Researcher: The site on this DUF7674 domain-containing protein from Sphingobacterium mixes greasy helix and loop surfaces with acidic and polar side chains. How does an antibody Fv cover the former while giving the latter suitable partners?

The target sequence is: MKPLEEIDVFIFDTLTGILFDKVPEYKKIVEMGEDSFFSDRSTYLFMNEFATYLGGQIVADRTSPFVESSFDYINYIGQSHNCEIINIVHVGILEILYTEEGVDREWVKMNLSEKLQPYFKAWSNYYR

The starting Fv is: VH: QVQLQQSGPDVVRPGVSVKISCKGSGYDVDRLIIHWVKQSHAKSLEWIGVIKIKNGKTKYNQKFKGKAAITVDKSSSTAYLELARLTSEDSAIYYCASNHDYDTLDYWGQGTSVTVSS VL: DIVLTQSPATLSVTPGDSVSLSCRASQTIRRVLHWYQQKSHESPRLLIKYAFIRGSGIPSRFSGSGSGTDFTLSINSVETEDFGMYFCQQGYRGPLTFGAGTKLELK

The two are predicted to dock like this:
């Protein structure tokens, strides 16, 4: 598997592989759900679905192992120097968390890496 | 970078078939996802379908089932669009386009004109 | 199928004008809306993906906005090279669909 900063073409496979390794509970959810959905979706749509599910889990129990592992994942891929991966995090994940009903924005920000915090805060220019 | 080279224009009679090629080159071509798009003389763009070079999996616009067949030759990184039982309504420019995901069309071939002439 | 309605059909402008092109979806497509430019006798070129992310090499005078059903492509200070057709395309749900296009032409 290529390093994050060298990925040009395999973004979907790489990011989903890392997600399933770091957050195996989400792999089970995808496998129990609409598997054809997974194969027919863009990376952005896949990450929108993940972030929506994560938002619900934050509301339900933000101290859960699932939530912890999900933020480990987000912060890990957010280390990438690949601008397409950062765009996927910014638009695919962080916008959803910023806008998800019941999700405490300040709590989300405090659990993001220093690199990702500005990307999350930038959504304040679009949403109240 | 990815480049897509399409076969040249065709002028054919009604009722025959035509097969258009789209050869991919560039970085890691065996992971390309190739879309086919029709542009009619009304300038409208219609998505025909898609093929993943790695495993040959396809998905079609229902409008084009029975008209279009998309295949791939993995060894040459070439996708094909075959159009059956041509009529004048099939006269159009046909593009192949590729991306990293199923939904954006980042790289486009130069287009192949198909003219159905009686 | 998701229908994309583009307006206006034609937009006549003088270089230096700033313009906005509209694309409206028949149902929510979140931000999965892409914009393409097609100049005469050329293949389409990706301008904007996911409503606001500029494609590689696209000048900063092009910007996009919107989510859900209403989307806008903005061109700040139109240049003569910008004349041509502009198409929106949704990737939220198969089949992928395009708008009918907006023609940007010299006044």

Modeller: All the structures and binding changes here are computed predictions, not measurements. Numbering runs sequentially along each chain, without an antibody numbering scheme.

Researcher: What does heavy D101T, in CDR-H3, do?

Modeller: It ranks worse than the start. Heavy Asp101 rests against target Ser42 and hydrogen-bonds to target Thr43, including its backbone. With threonine there is no reliable placement of the Fv, perhaps because a short, branched side chain cannot substitute for the carboxylate.

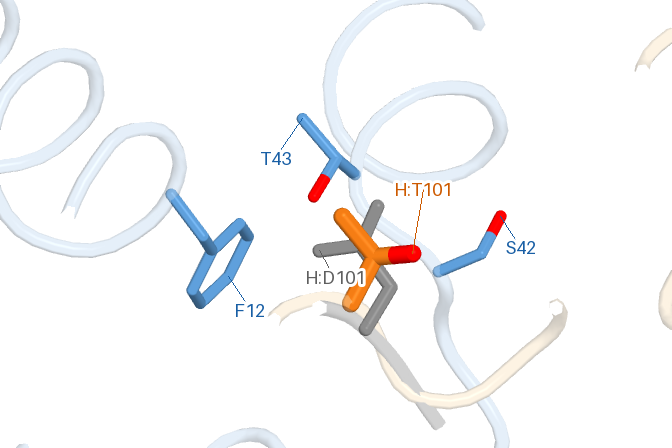
Heavy D101T beside target Phe12, Ser42 and Thr43, with the old side chain gray, the new one orange and target residues blue. In every panel, a dashed line is a polar contact in that particular model; the text counts only contacts that most of the models share.

Researcher: And light F52Y, in CDR-L2?

Modeller: Predicted affinity falls. Light Phe52 lies against target Val91, while the tyrosine version's binding mode is uncertain. An added hydroxyl may be unwelcome on that nonpolar surface.

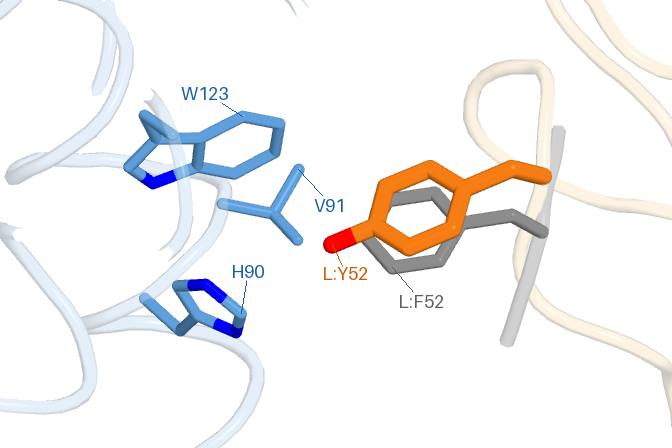
Light F52Y with target His90, Val91 and Trp123.

Researcher: How does heavy D101G fare?

Modeller: This candidate ranks worse, and its position on the target is unresolved. Glycine, like threonine, removes the carboxylate near target Ser42 and Thr43, so both results suggest that the aspartate helps organize this contact.

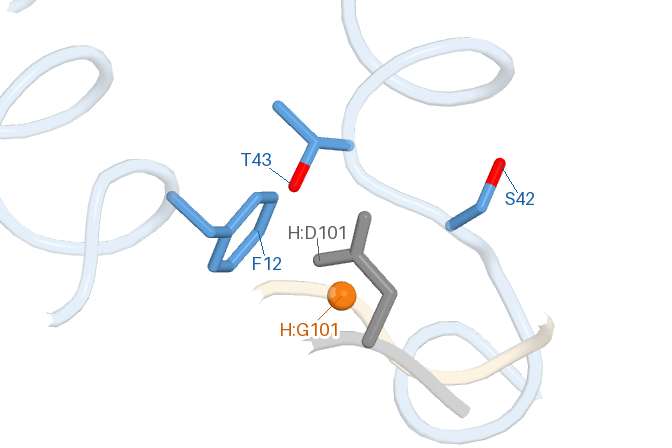
Heavy D101G with target Phe12, Ser42 and Thr43.

Researcher: What about light Y50F, in CDR-L2?

Modeller: Predicted affinity drops. Light Tyr50 sits against target Tyr44. Phenylalanine keeps the ring, yet gives no trustworthy complex. The hydroxyl may matter, though the ring contact doesn't explain why.

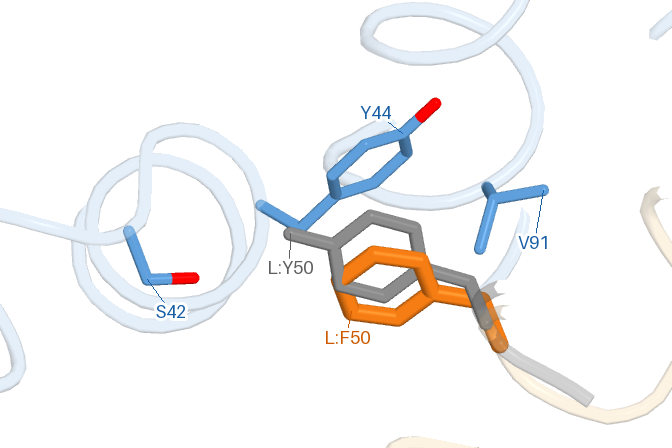
Light Y50F with target Ser42, Tyr44 and Val91.

Researcher: What happens with light R30Y, in CDR-L1?

Modeller: It ranks worse. Light Arg30 only grazes target Asn48, and the tyrosine candidate cannot be placed with confidence. So faint a contact explains little, but a flexible, charged side chain may suit this polar spot better than a rigid ring.

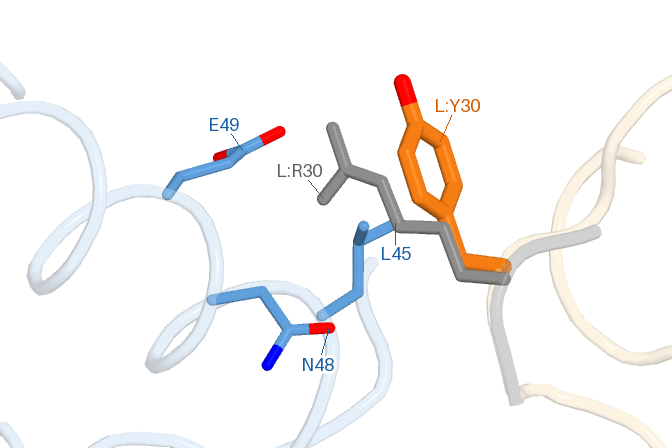
Light R30Y with target Leu45, Asn48 and Glu49.

Researcher: And light Y92W, in CDR-L3?

Modeller: The predicted affinity is lower, so the start remains the current lead. Light Tyr92 leans on target Leu45. Tryptophan leaves the docking in doubt, possibly because its larger ring system fits poorly.

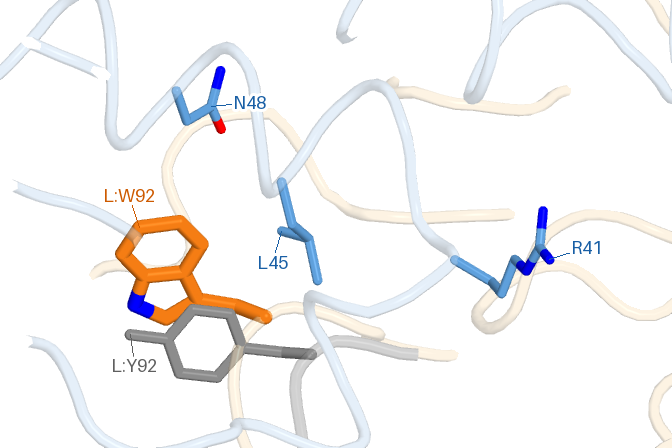
Light Y92W with target Arg41, Leu45 and Asn48.

Researcher: What does heavy D28Y, in CDR-H1, bring?

Modeller: Predicted affinity rises, and this becomes the current lead. Heavy Asp28 meets target Phe10, whereas tyrosine covers both Val9 and Phe10. A ring plausibly suits this greasy loop better than a charge. The Fv also shifts: heavy Asp101 gains contact with target Phe12 and a hydrogen bond to its backbone, but gives up one to Thr43, and heavy Tyr102 leaves target Asp40.

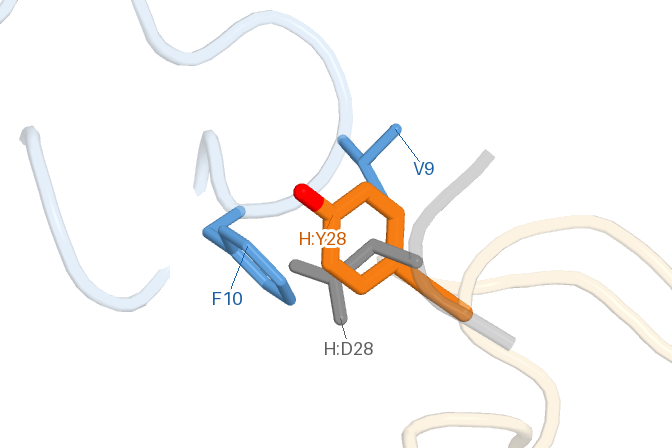
Heavy D28Y with target Val9 and Phe10.

Researcher: How about light V32F, in CDR-L1?

Modeller: It ranks far better and is carried forward. Valine reaches only target Leu45, while phenylalanine spans Tyr44, Leu45 and Asn48, probably filling space left empty. Light Arg30 now hydrogen-bonds to target Asn48. The gain comes despite lost hydrogen bonds from heavy Asp101 to the target Phe12 backbone and from light Tyr50 to target Ser42.

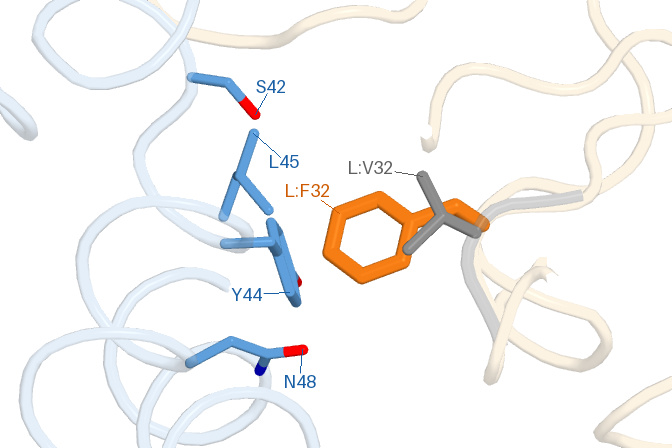
Light V32F with target Ser42, Tyr44, Leu45 and Asn48.

Researcher: And heavy T58L, in CDR-H2?

Modeller: Predicted affinity is essentially unchanged, and the current lead stays. Neither threonine nor leucine makes lasting contact with the target, so the extra hydrophobic surface seems to have nothing to cover.

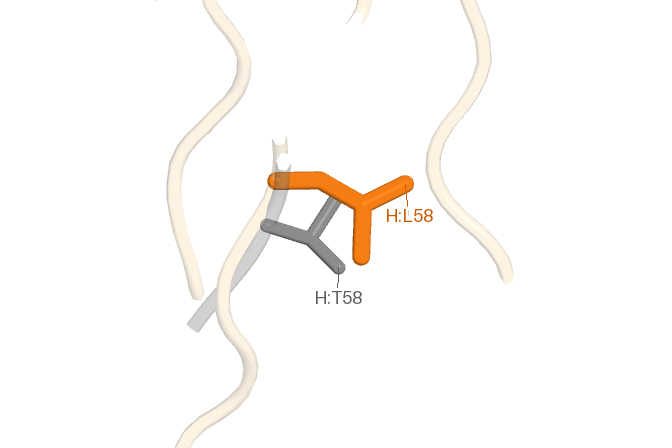
Heavy T58L, with no target residue near enough to draw.

Researcher: What comes of heavy H100Y, in CDR-H3?

Modeller: The candidate ranks better and takes over as the current lead. Histidine and tyrosine both lie against target Val9. The larger ring may cover that nonpolar side chain more fully, although no new partner accounts for the gain.

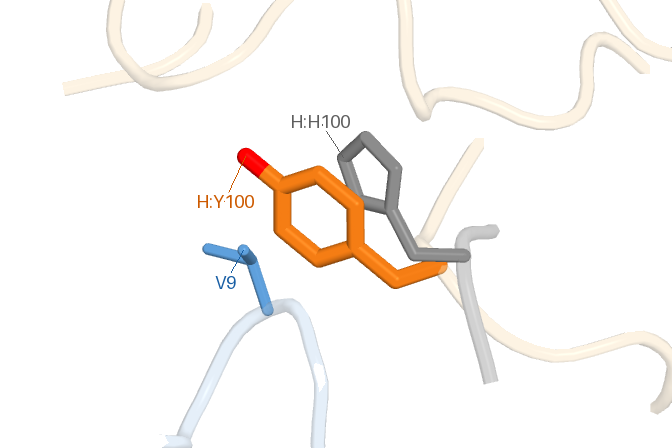
Heavy H100Y with target Val9.

Researcher: What about the combination heavy Y28D + light R31K + light F32Y?

Modeller: Predicted affinity falls steeply, with no dependable structure for the complex. In the current lead, heavy Tyr28 covers target Val9 and Phe10. Light Arg31 lies along target Val91, Glu95 and Trp123, forming a salt bridge with Glu95, and light Phe32 spans target Tyr44, Leu45 and Asn48. The combination undoes an earlier gain, shortens a basic side chain and adds a hydroxyl at a close contact. Their shares of the loss cannot be separated here.

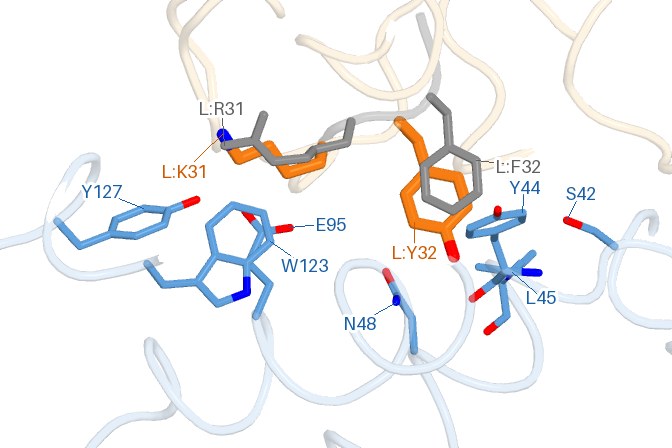
Light F32Y + light R31K with target Ser42, Tyr44, Leu45, Asn48, Glu95, Trp123 and Tyr127.

Researcher: And light R31K alone, in CDR-L1?

Modeller: It ranks worse, though less severely than the combination. Lysine still touches target Val91, Glu95 and Trp123, but the salt bridge disappears. Positive charge alone seems insufficient, and arginine's reach and broad guanidinium group probably pair better with the carboxylate.

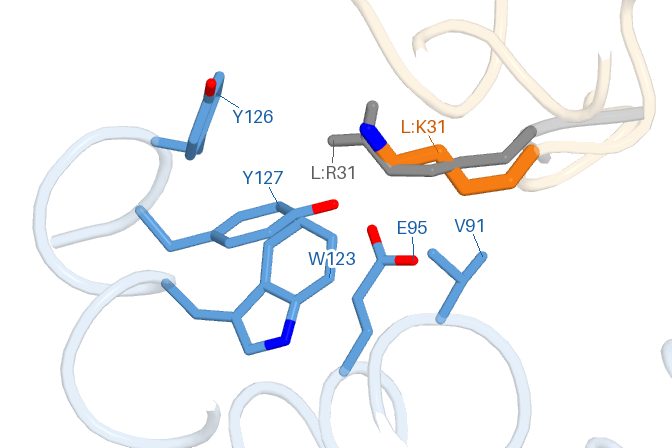
Light R31K with target Val91, Glu95, Trp123, Tyr126 and Tyr127.

Researcher: How does heavy I33Y + heavy K54E + light L96F fare, across CDR-H1, CDR-H2 and CDR-L3?

Modeller: Predicted affinity goes up, and all three substitutions enter the current lead. None of these positions touches the target consistently, before or after. Meanwhile, heavy Asp101 settles against target Phe12 and trades its earlier hydrogen bond to Thr43 for bonds made through its own backbone. An indirect effect on loop shape is plausible, but no single substitution can be credited.

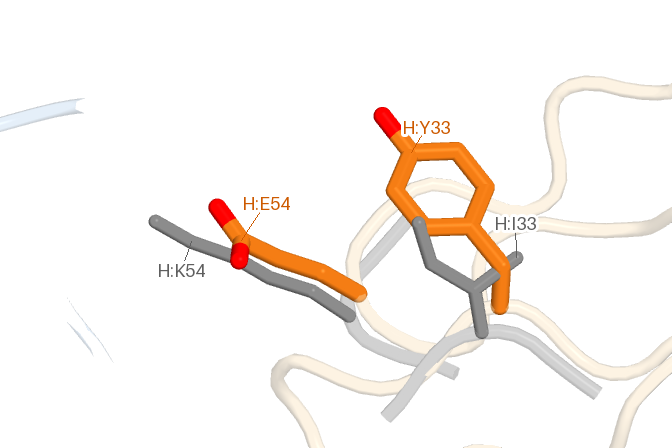
Heavy I33Y + heavy K54E, with no target residue near enough to draw.

Researcher: What does light R30S do?

Modeller: It ranks far worse. Arginine hydrogen-bonds to target Asn48, which serine scarcely reaches. Heavy Asp101 also loses target Phe12 and the bonds made through its own backbone, returning to its starting contacts with target Ser42 and Thr43. Together with the tyrosine result, this suggests that the position needs a long, flexible hydrogen-bond donor.

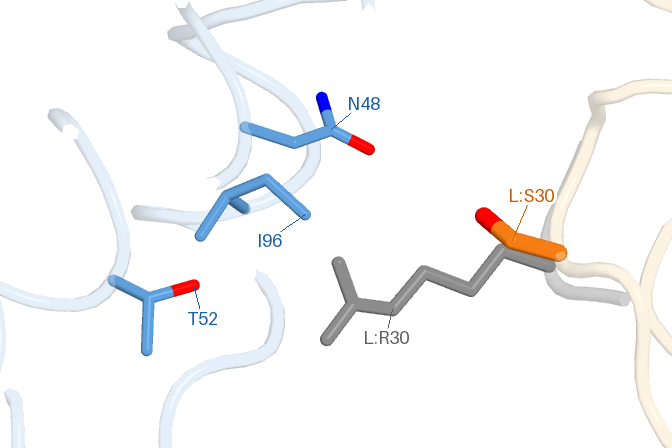
Light R30S with target Asn48, Thr52 and Ile96.

Researcher: And heavy Y27F, in CDR-H1?

Modeller: It ranks about level with the current lead and is not kept. Tyrosine by now only brushes target Val9. Phenylalanine rests on target Ile7, and heavy Trp47 picks up target Phe38, but these contacts bring no clear predicted benefit.

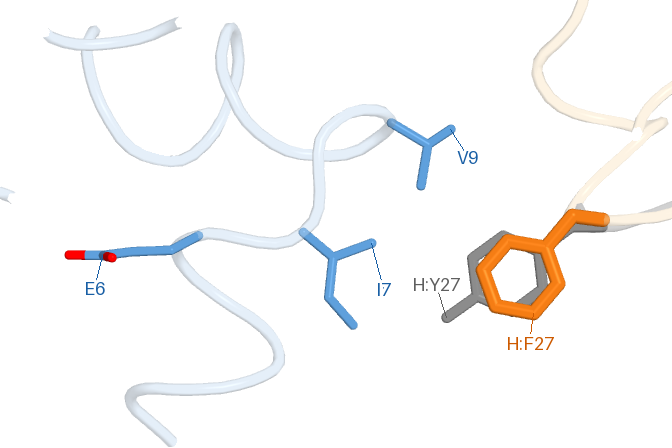
Heavy Y27F with target Glu6, Ile7 and Val9.

Researcher: Which design comes out best overall?

Modeller: The one carrying heavy D28Y + I33Y + K54E + H100Y and light V32F + L96F. It ranks far better than the start, and its interface is predicted with confidence.

Its sequence is: VH: QVQLQQSGPDVVRPGVSVKISCKGSGYYVDRLYIHWVKQSHAKSLEWIGVIKIENGKTKYNQKFKGKAAITVDKSSSTAYLELARLTSEDSAIYYCASNYDYDTLDYWGQGTSVTVSS VL: DIVLTQSPATLSVTPGDSVSLSCRASQTIRRFLHWYQQKSHESPRLLIKYAFIRGSGIPSRFSGSGSGTDFTLSINSVETEDFGMYFCQQGYRGPFTFGAGTKLELK

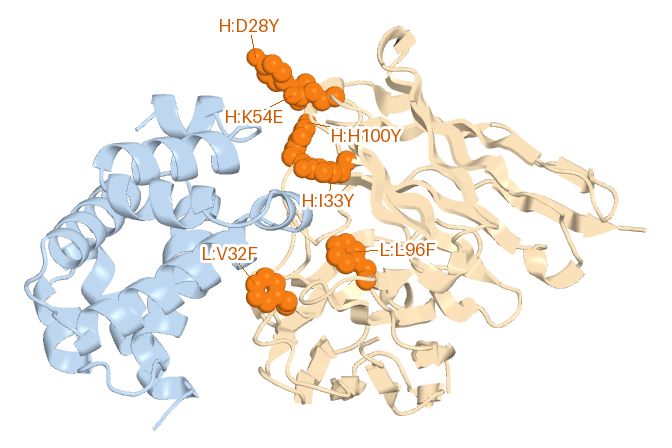
The final complex, with the target pale blue, the binder pale orange and side chains that differ from the start as orange spheres.

Researcher: What, then, does this target want from a binder?

Modeller: The predictions favor aromatic rings on its hydrophobic patches: tyrosines at heavy 28 and 100 over the target's Val9–Phe10 loop, and phenylalanine at light 32 across target Tyr44, Leu45 and Asn48. They also favor keeping light Tyr50, Phe52 and Tyr92 against target Tyr44, Val91 and Leu45, respectively.

Among polar contacts, they favor light Arg30 for target Asn48, light Arg31 for target Glu95, and heavy Asp101 beside target Thr43, although its final hydrogen bonds use its backbone. Salt bridges from heavy Arg31 to target Asp13 and from light Lys49 to target Glu84 also appear in the model, but no substitution probes them.

The predictions argue against shortening the light-chain arginines, removing the heavy 101 carboxylate, or treating aromatic residues as interchangeable. At light 50 and 52, a single hydroxyl removed or added is enough to lower predicted affinity.